Interviewer: The surface this nanobody covers is a sheet of strands with exposed aromatic rings, flanked by charged side chains and a loop. It belongs to the target, a CSD domain-containing protein.

Target sequence: MTTGTVKKLVSDRGFGFITADDGKDYFFHRDGLDRSLDFDRLSGGEKVTFEVESSPRGPRAAKVSAA

Starting nanobody: EVQLLESGGGLVQAGDSLRLSCAASGRTFYRYAMGWFRQAPGKEREFVAAISWSDGSTYYADSVKGRFTISRDNAKNTVYLQMNSLKPEDTAIYYCAAIAIDDPEFFKESAAYLYWGQGTQVTVSS

Modelled complex:
Amino acid sequence: MTTGTVKKLVSDRGFGFITADDGKDYFFHRDGLDRSLDFDRLSGGEKVTFEVESSPRGPRAAKVSAA
Amino acid sequence: EVQLLESGGGLVQAGDSLRLSCAASGRTFYRYAMGWFRQAPGKEREFVAAISWSDGSTYYADSVKGRFTISRDNAKNTVYLQMNSLKPEDTAIYYCAAIAIDDPEFFKESAAYLYWGQGTQVTVSS
Repeated sequence: MTTGTVKKLVSDRGFGFITADDGKDYFFHRDGLDRSLDFDRLSGGEKVTFEVESSPRGPRAAKVSAA
Repeated sequence: EVQLLESGGGLVQAGDSLRLSCAASGRTFYRYAMGWFRQAPGKEREFVAAISWSDGSTYYADSVKGRFTISRDNAKNTVYLQMNSLKPEDTAIYYCAAIAIDDPEFFKESAAYLYWGQGTQVTVSS
């Protein structure tokens, strides 16, 4: 589990970015949110926990939930 | 945080070349795809070029294709934009930017870029 803060949202495209506590940035898609979170209610600055998922296009945040 | 600093802008004549540099500092620069955007007075910021971090693939706006070349030197944490055959229409502030996903679908979208430099002015006189 990794902890971070929602940094940026591209709401009309359904994705955003989280800056982890160690300073690394991770892409997330709305489908990577845990069911307890609603993408449309995110505004940036929310504290979250997530799993880092490896991919050829770079690491992504998955299972993103409220911290 | 990633900090980006552009350099190499200036005043040139049509037909001249310029090379812009973008020095990056901070964490994990190696894992960012990098892009160049430009903004002329009274216009929206537009995509110029991007380079993938994973395989070095390059992408260009149609208006600069064949004239501009983007490259990167990971050892120096620097991205370059070689601009050849400059035209007055290329006059703009040029911005370097970093995006934390290596997917070309997002490279042309300025809203997807997390970090931006302050810009460097390029002026091309006729």

How do they meet?

Designer: Mostly through the binder's CDR3, which lies across target F15, F17 and F27 and reaches target K7, K8, R13, D25 and R57. All structures and outcomes here are computed, not measured, with each effect drawn from comparing predicted interfaces. Numbering is sequential along each chain, without an antibody scheme.

Interviewer: The starting design is the current lead. Does L114→T weaken its predicted binding?

Designer: Yes, it is predicted to be weaker. In CDR3, L114 rests against target K7, K8, F17 and D25, while threonine reaches only K7. The shorter, more polar side chain probably leaves that space underfilled.

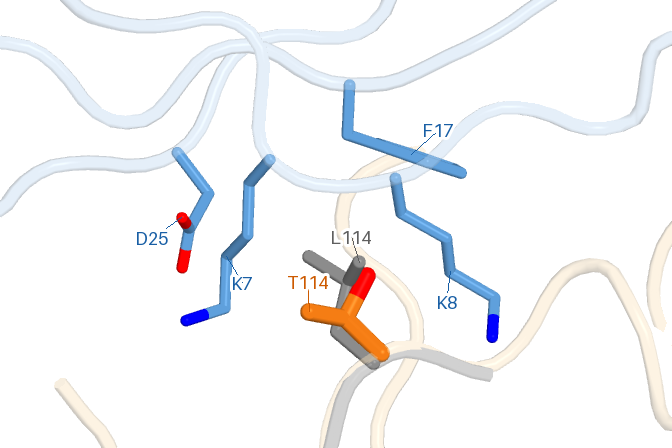
Binder L114→T, with the old side chain gray, the new one orange, and target K7, K8, F17 and D25 blue. Each close-up shows one of several predicted models, with close polar atoms joined by dashes; the text counts only contacts that most of the models share.

Interviewer: True or false: L114→H makes a weaker predicted binder.

Designer: True, predicted binding is far weaker. The model cannot place this design reliably, so there are no new contacts to read. A rigid, polar ring may be a poor substitute for leucine against target F17 and the lysine stems.

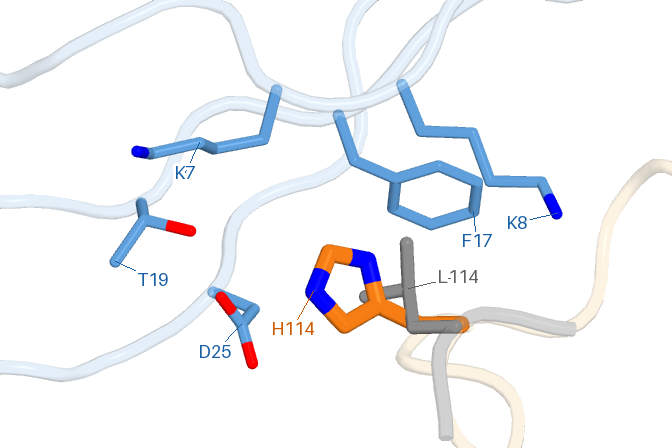
Binder L114→H with target K7, K8, F17, T19 and D25.

Interviewer: After Y32→F, P104→R and F106→S together, does predicted binding go down?

Designer: Yes, steeply, and no dependable complex emerges. The swaps remove the CDR1 hydroxyl available to bond with target D25 and the CDR3 ring lying on target F15 and F27. Binder P104 has no steady contact, though it may shape CDR3. No swap can be blamed alone.

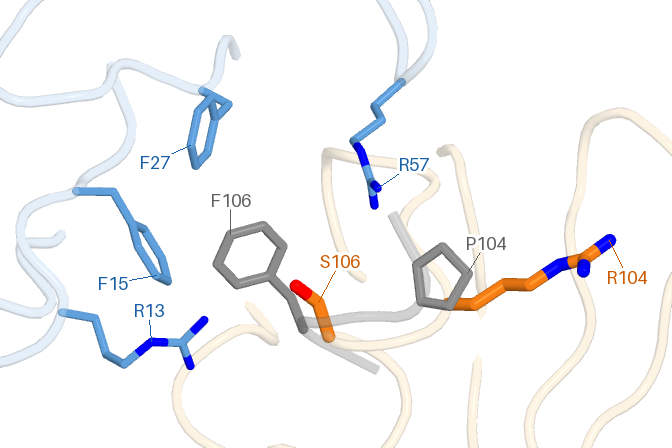
Binder F106→S and P104→R with target R13, F15, F27 and R57.

Interviewer: Would one expect I101→G to bind less well than the current lead?

Designer: Yes, it is expected to bind much more weakly. In CDR3, I101 covers target F17 and F27, whereas glycine only grazes R57. Binder P104 gains contact with target R57, but binder E1 loses its salt bridge to target K7, and binder A100 leaves target D25. Uncovering the rings and loosening the loop may both contribute.

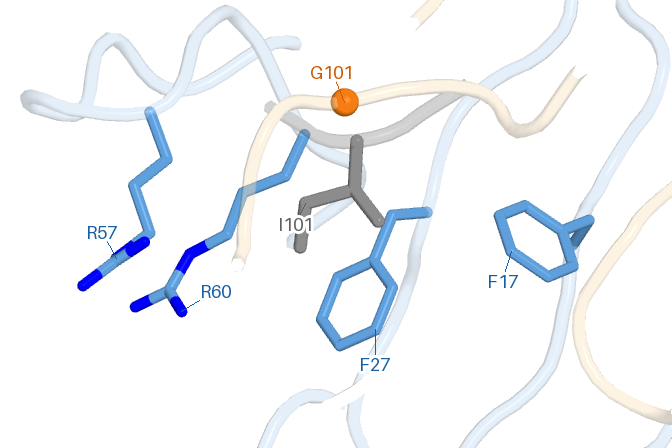
Binder I101→G with target F17, F27, R57 and R60.

Interviewer: Would a design with S54→A, D103→W and Y115→F outcompete the current lead?

Designer: No, it is predicted to lose badly, and its placement is uncertain. In the lead's CDR3, D103 forms a salt bridge with target R57, while Y115 touches target K7 and hydrogen-bonds to D25. S54, in CDR2, has no consistent contact. Losing the charge and the tyrosine hydroxyl could hurt, but the effects are entangled.

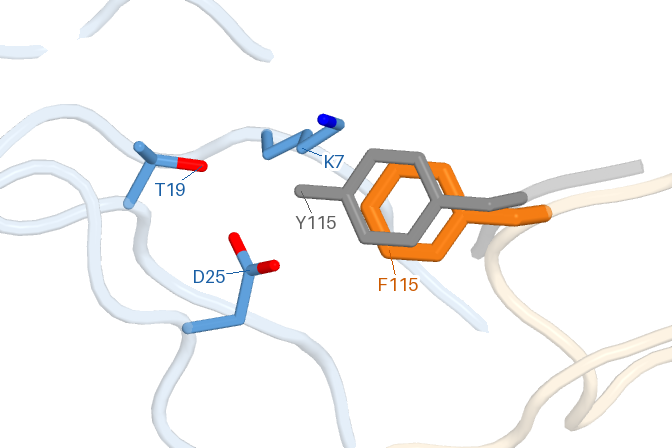
Binder Y115→F with target K7, T19 and D25.

Interviewer: Does D102→G make the nanobody a weaker predicted binder?

Designer: Yes, it is predicted to be weaker, so the starting design still leads. This CDR3 position keeps its backbone hydrogen bond to target R57 but stops packing against it. Binder Y32 trades target D25 for G58 and P59, binder I101 leaves target F17, and binder E1 loses its salt bridge. Aspartate may help hold the loop in position.

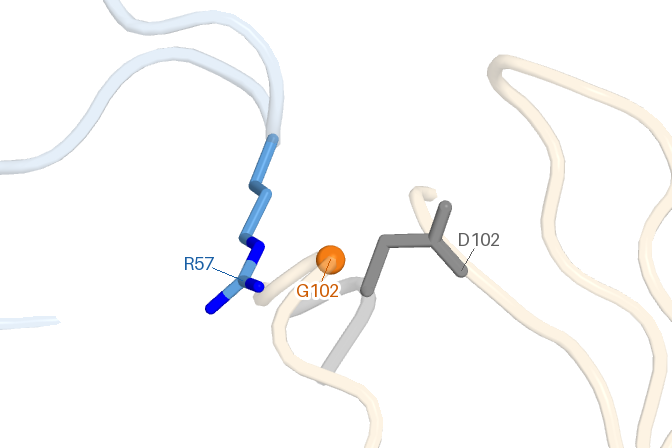
Binder D102→G with target R57.

Interviewer: True or false: W53→F weakens modelled binding.

Designer: False, modelled binding strengthens, and this becomes the current lead. In CDR2, tryptophan merely brushes target G58, whereas phenylalanine settles against it. Binder E1 gains a backbone hydrogen bond with target G23, and binder R31 now touches target K24 and bonds to the D25 backbone. The smaller ring may let the nanobody sit closer.

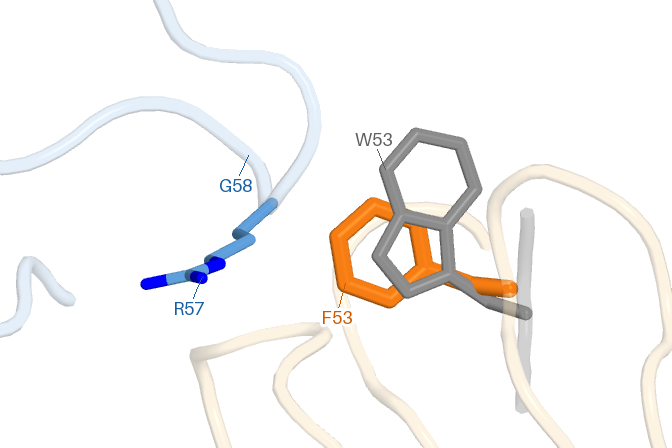
Binder W53→F with target R57 and G58.

Interviewer: With A111→S added, does predicted binding drop?

Designer: No, it stays about level, and the swap is not kept. Either CDR3 residue hydrogen-bonds to target K8 through its backbone, which probably explains why an added hydroxyl matters little.

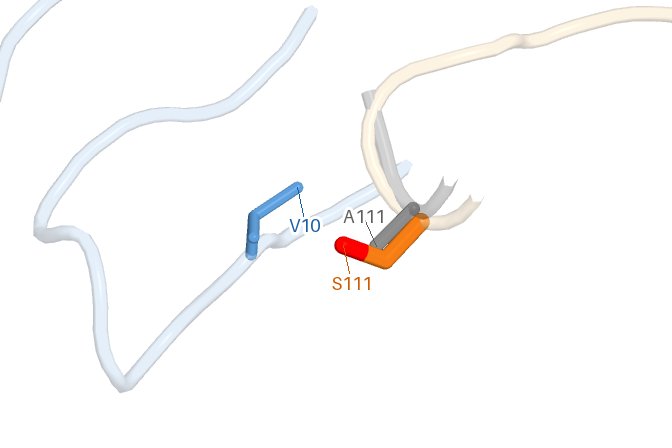
Binder A111→S with target V10.

Interviewer: Is a design with R31→W, A100→M and Y115→Q expected to bind less well than the current lead?

Designer: Yes, its predicted binding is far weaker, with no trustworthy arrangement of the complex. In the lead, CDR1's R31 meets target K24 and D25, while CDR3's A100 touches target F17 and D25, and its Y115 touches target K7 and D25. Crowding around that aspartate or losing the tyrosine ring might be responsible.

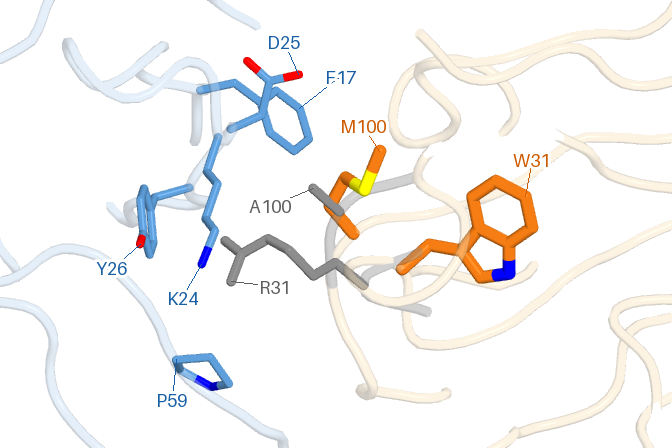
Binder A100→M and R31→W with target F17, K24, D25, Y26 and P59.

Interviewer: Would A100→P outcompete the current lead?

Designer: Yes, it is predicted to, and it joins F53 in the new lead. Proline touches target F17 and D25 just as alanine does. The gains lie elsewhere: binder I99 reaches target F17, and binder E1 adds contact with target T19 and a backbone hydrogen bond to D25. Proline plausibly stiffens CDR3 in a suitable shape.

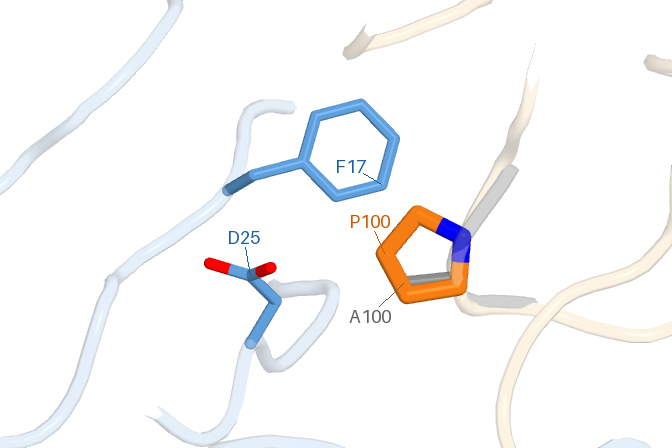
Binder A100→P with target F17 and D25.

Interviewer: Does E105→D weaken predicted binding?

Designer: No, it is essentially unchanged, and the lead keeps E105. That CDR3 glutamate forms a salt bridge with target R13, which the shorter aspartate scarcely reaches. The bridge therefore seems to contribute little.

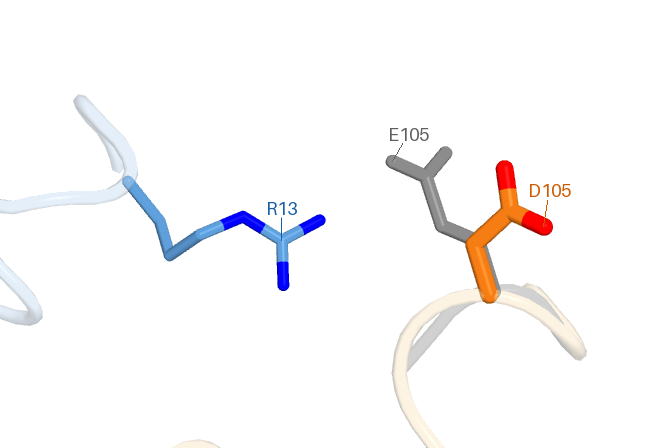
Binder E105→D with target R13.

Interviewer: True or false: D102→W gives a weaker predicted binder.

Designer: True, predicted binding is much weaker. Tryptophan keeps the backbone bond and packing with target R57 and extends onto G58 and P59. However, binder E1, in the framework, loses its links to target K7, T19 and G23. The bulk may shift the nanobody, and, as with glycine, a negative charge near target R57 disappears.

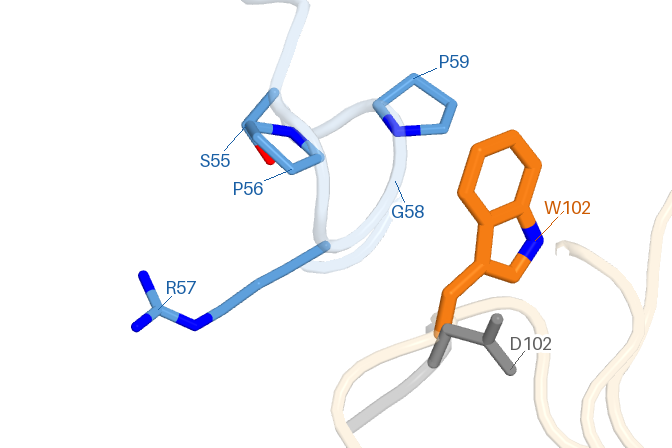
Binder D102→W with target S55, P56, R57, G58 and P59.

Interviewer: After Y32→D, F106→R and Y113→D, does modelled binding fall?

Designer: Yes, sharply, and the model finds no convincing fit. In the lead, binder Y32 bonds to target D25, binder F106 lies against target R13, F15 and F27, and binder Y113's backbone bonds to target K8. The swaps remove aromatic rings and could put like charges beside target D25 and R13, though no cause is isolated.

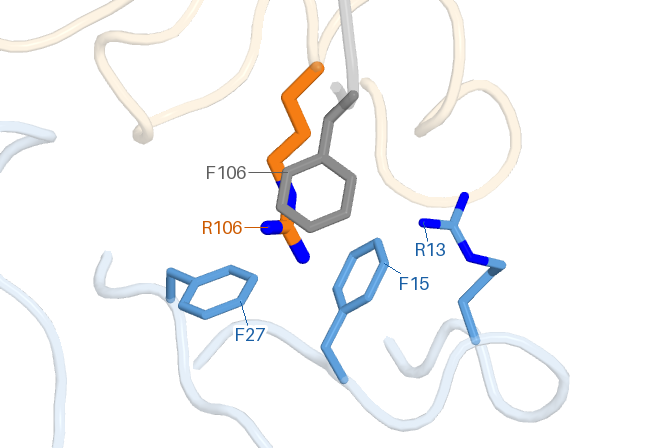
Binder F106→R, laid onto the earlier design's pose, with target R13, F15 and F27.

Interviewer: Would one expect F53→Y, D102→S and D103→S to bind less well than the current lead?

Designer: Yes, that design is expected to bind far more weakly. Binder S102 preserves the contacts with target R57, but binder S103 loses the salt bridge and hardly reaches that arginine. Binder Y53 only skims the target loop where phenylalanine rests on G58. Binder E1 also leaves target T19. A looser hold on the loop may outweigh any relief from separating the positive charges of binder R31 and target K24.

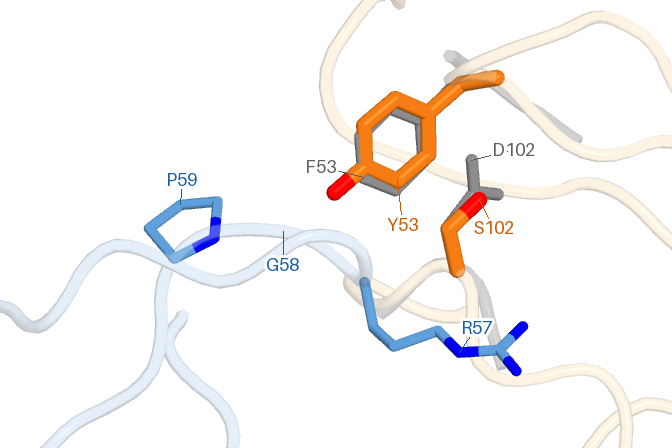
Binder D102→S and F53→Y with target R57, G58 and P59.

Interviewer: Would F106→L, A112→L and Y113→L together outcompete the current lead?

Designer: No, that design is predicted to lose by a wide margin, and its position is unresolved. In the lead, these CDR3 residues cover target R13, F15 and F27 and make a backbone bond to target K8. Leucine is hydrophobic too, so shape may be the problem, but it is unclear at which position.

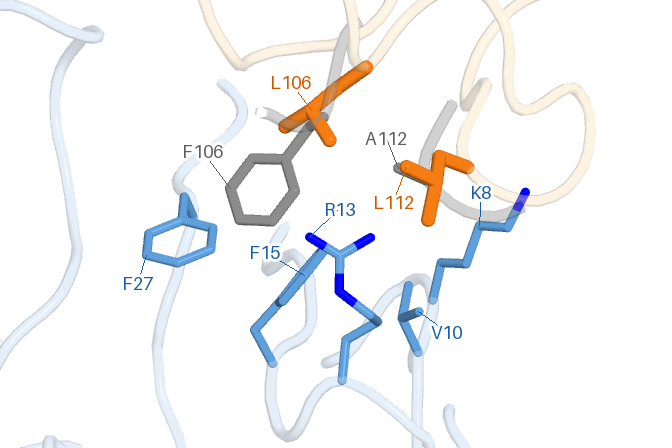
Binder A112→L and F106→L with target K8, V10, R13, F15 and F27.

Interviewer: Do I101→Y, A111→G and A112→F make a weaker predicted binder?

Designer: No, predicted binding is stronger, and all are carried forward. In the lead, I101 touches target F27 and R57; tyrosine keeps both and adds packing and a hydrogen bond with target R60. Binder F112 extends alanine's contact with target F15 to V10 and R13, while binder G111 retains the backbone bond to target K8. Binder E1 releases target T19 and D25, and binder F106 leaves target R13. Broader aromatic coverage plausibly outweighs those losses, but the credit belongs to the set.

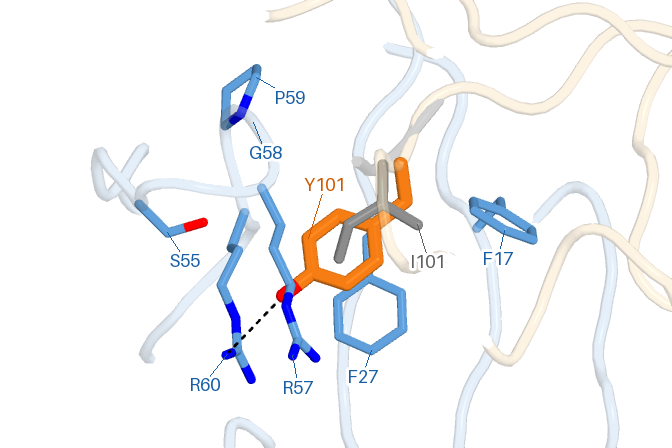
Binder I101→Y with target F17, F27, S55, R57, G58, P59 and R60.

Interviewer: Which design is best overall?

Designer: The one carrying W53→F, A100→P, I101→Y, A111→G and A112→F, which is predicted to bind far better than the start.

Its sequence: EVQLLESGGGLVQAGDSLRLSCAASGRTFYRYAMGWFRQAPGKEREFVAAISFSDGSTYYADSVKGRFTISRDNAKNTVYLQMNSLKPEDTAIYYCAAIPYDDPEFFKESGFYLYWGQGTQVTVSS

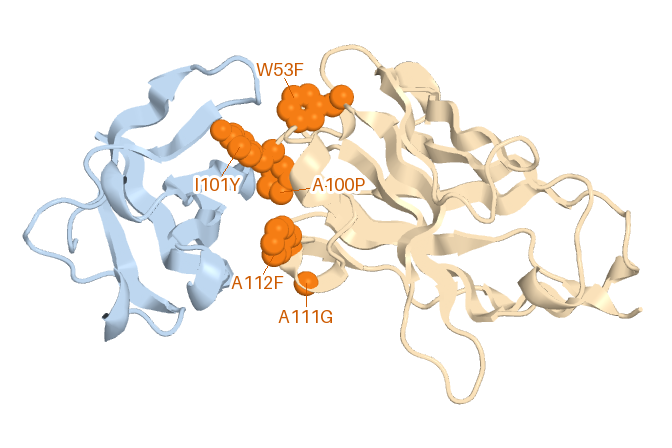
The final complex, with the target pale blue, the binder pale orange, and side chains that differ from the start as orange spheres.

Interviewer: What does this target want from a binder?

Designer: The predictions favor a CDR3 that covers the target's aromatic face with well-fitted hydrophobic side chains: proline at 100, leucine at 114 and, judging from combined swaps, aromatic rings at 101, 106 and 112. Against the target's R57 and G58, they favor binder D102 and F53, probably with D103 as the salt-bridge partner. Binder Y32 and Y115 supply hydrogen bonds to target D25, though neither is tested alone. Small residues suffice at binder 111, and either acid serves at 105.

The predictions disfavor threonine or histidine at binder 114, glycine at 101 or 102, and tryptophan at 53 or 102. They also suggest judging the whole interface, since a swap can add local contacts while costing distant ones.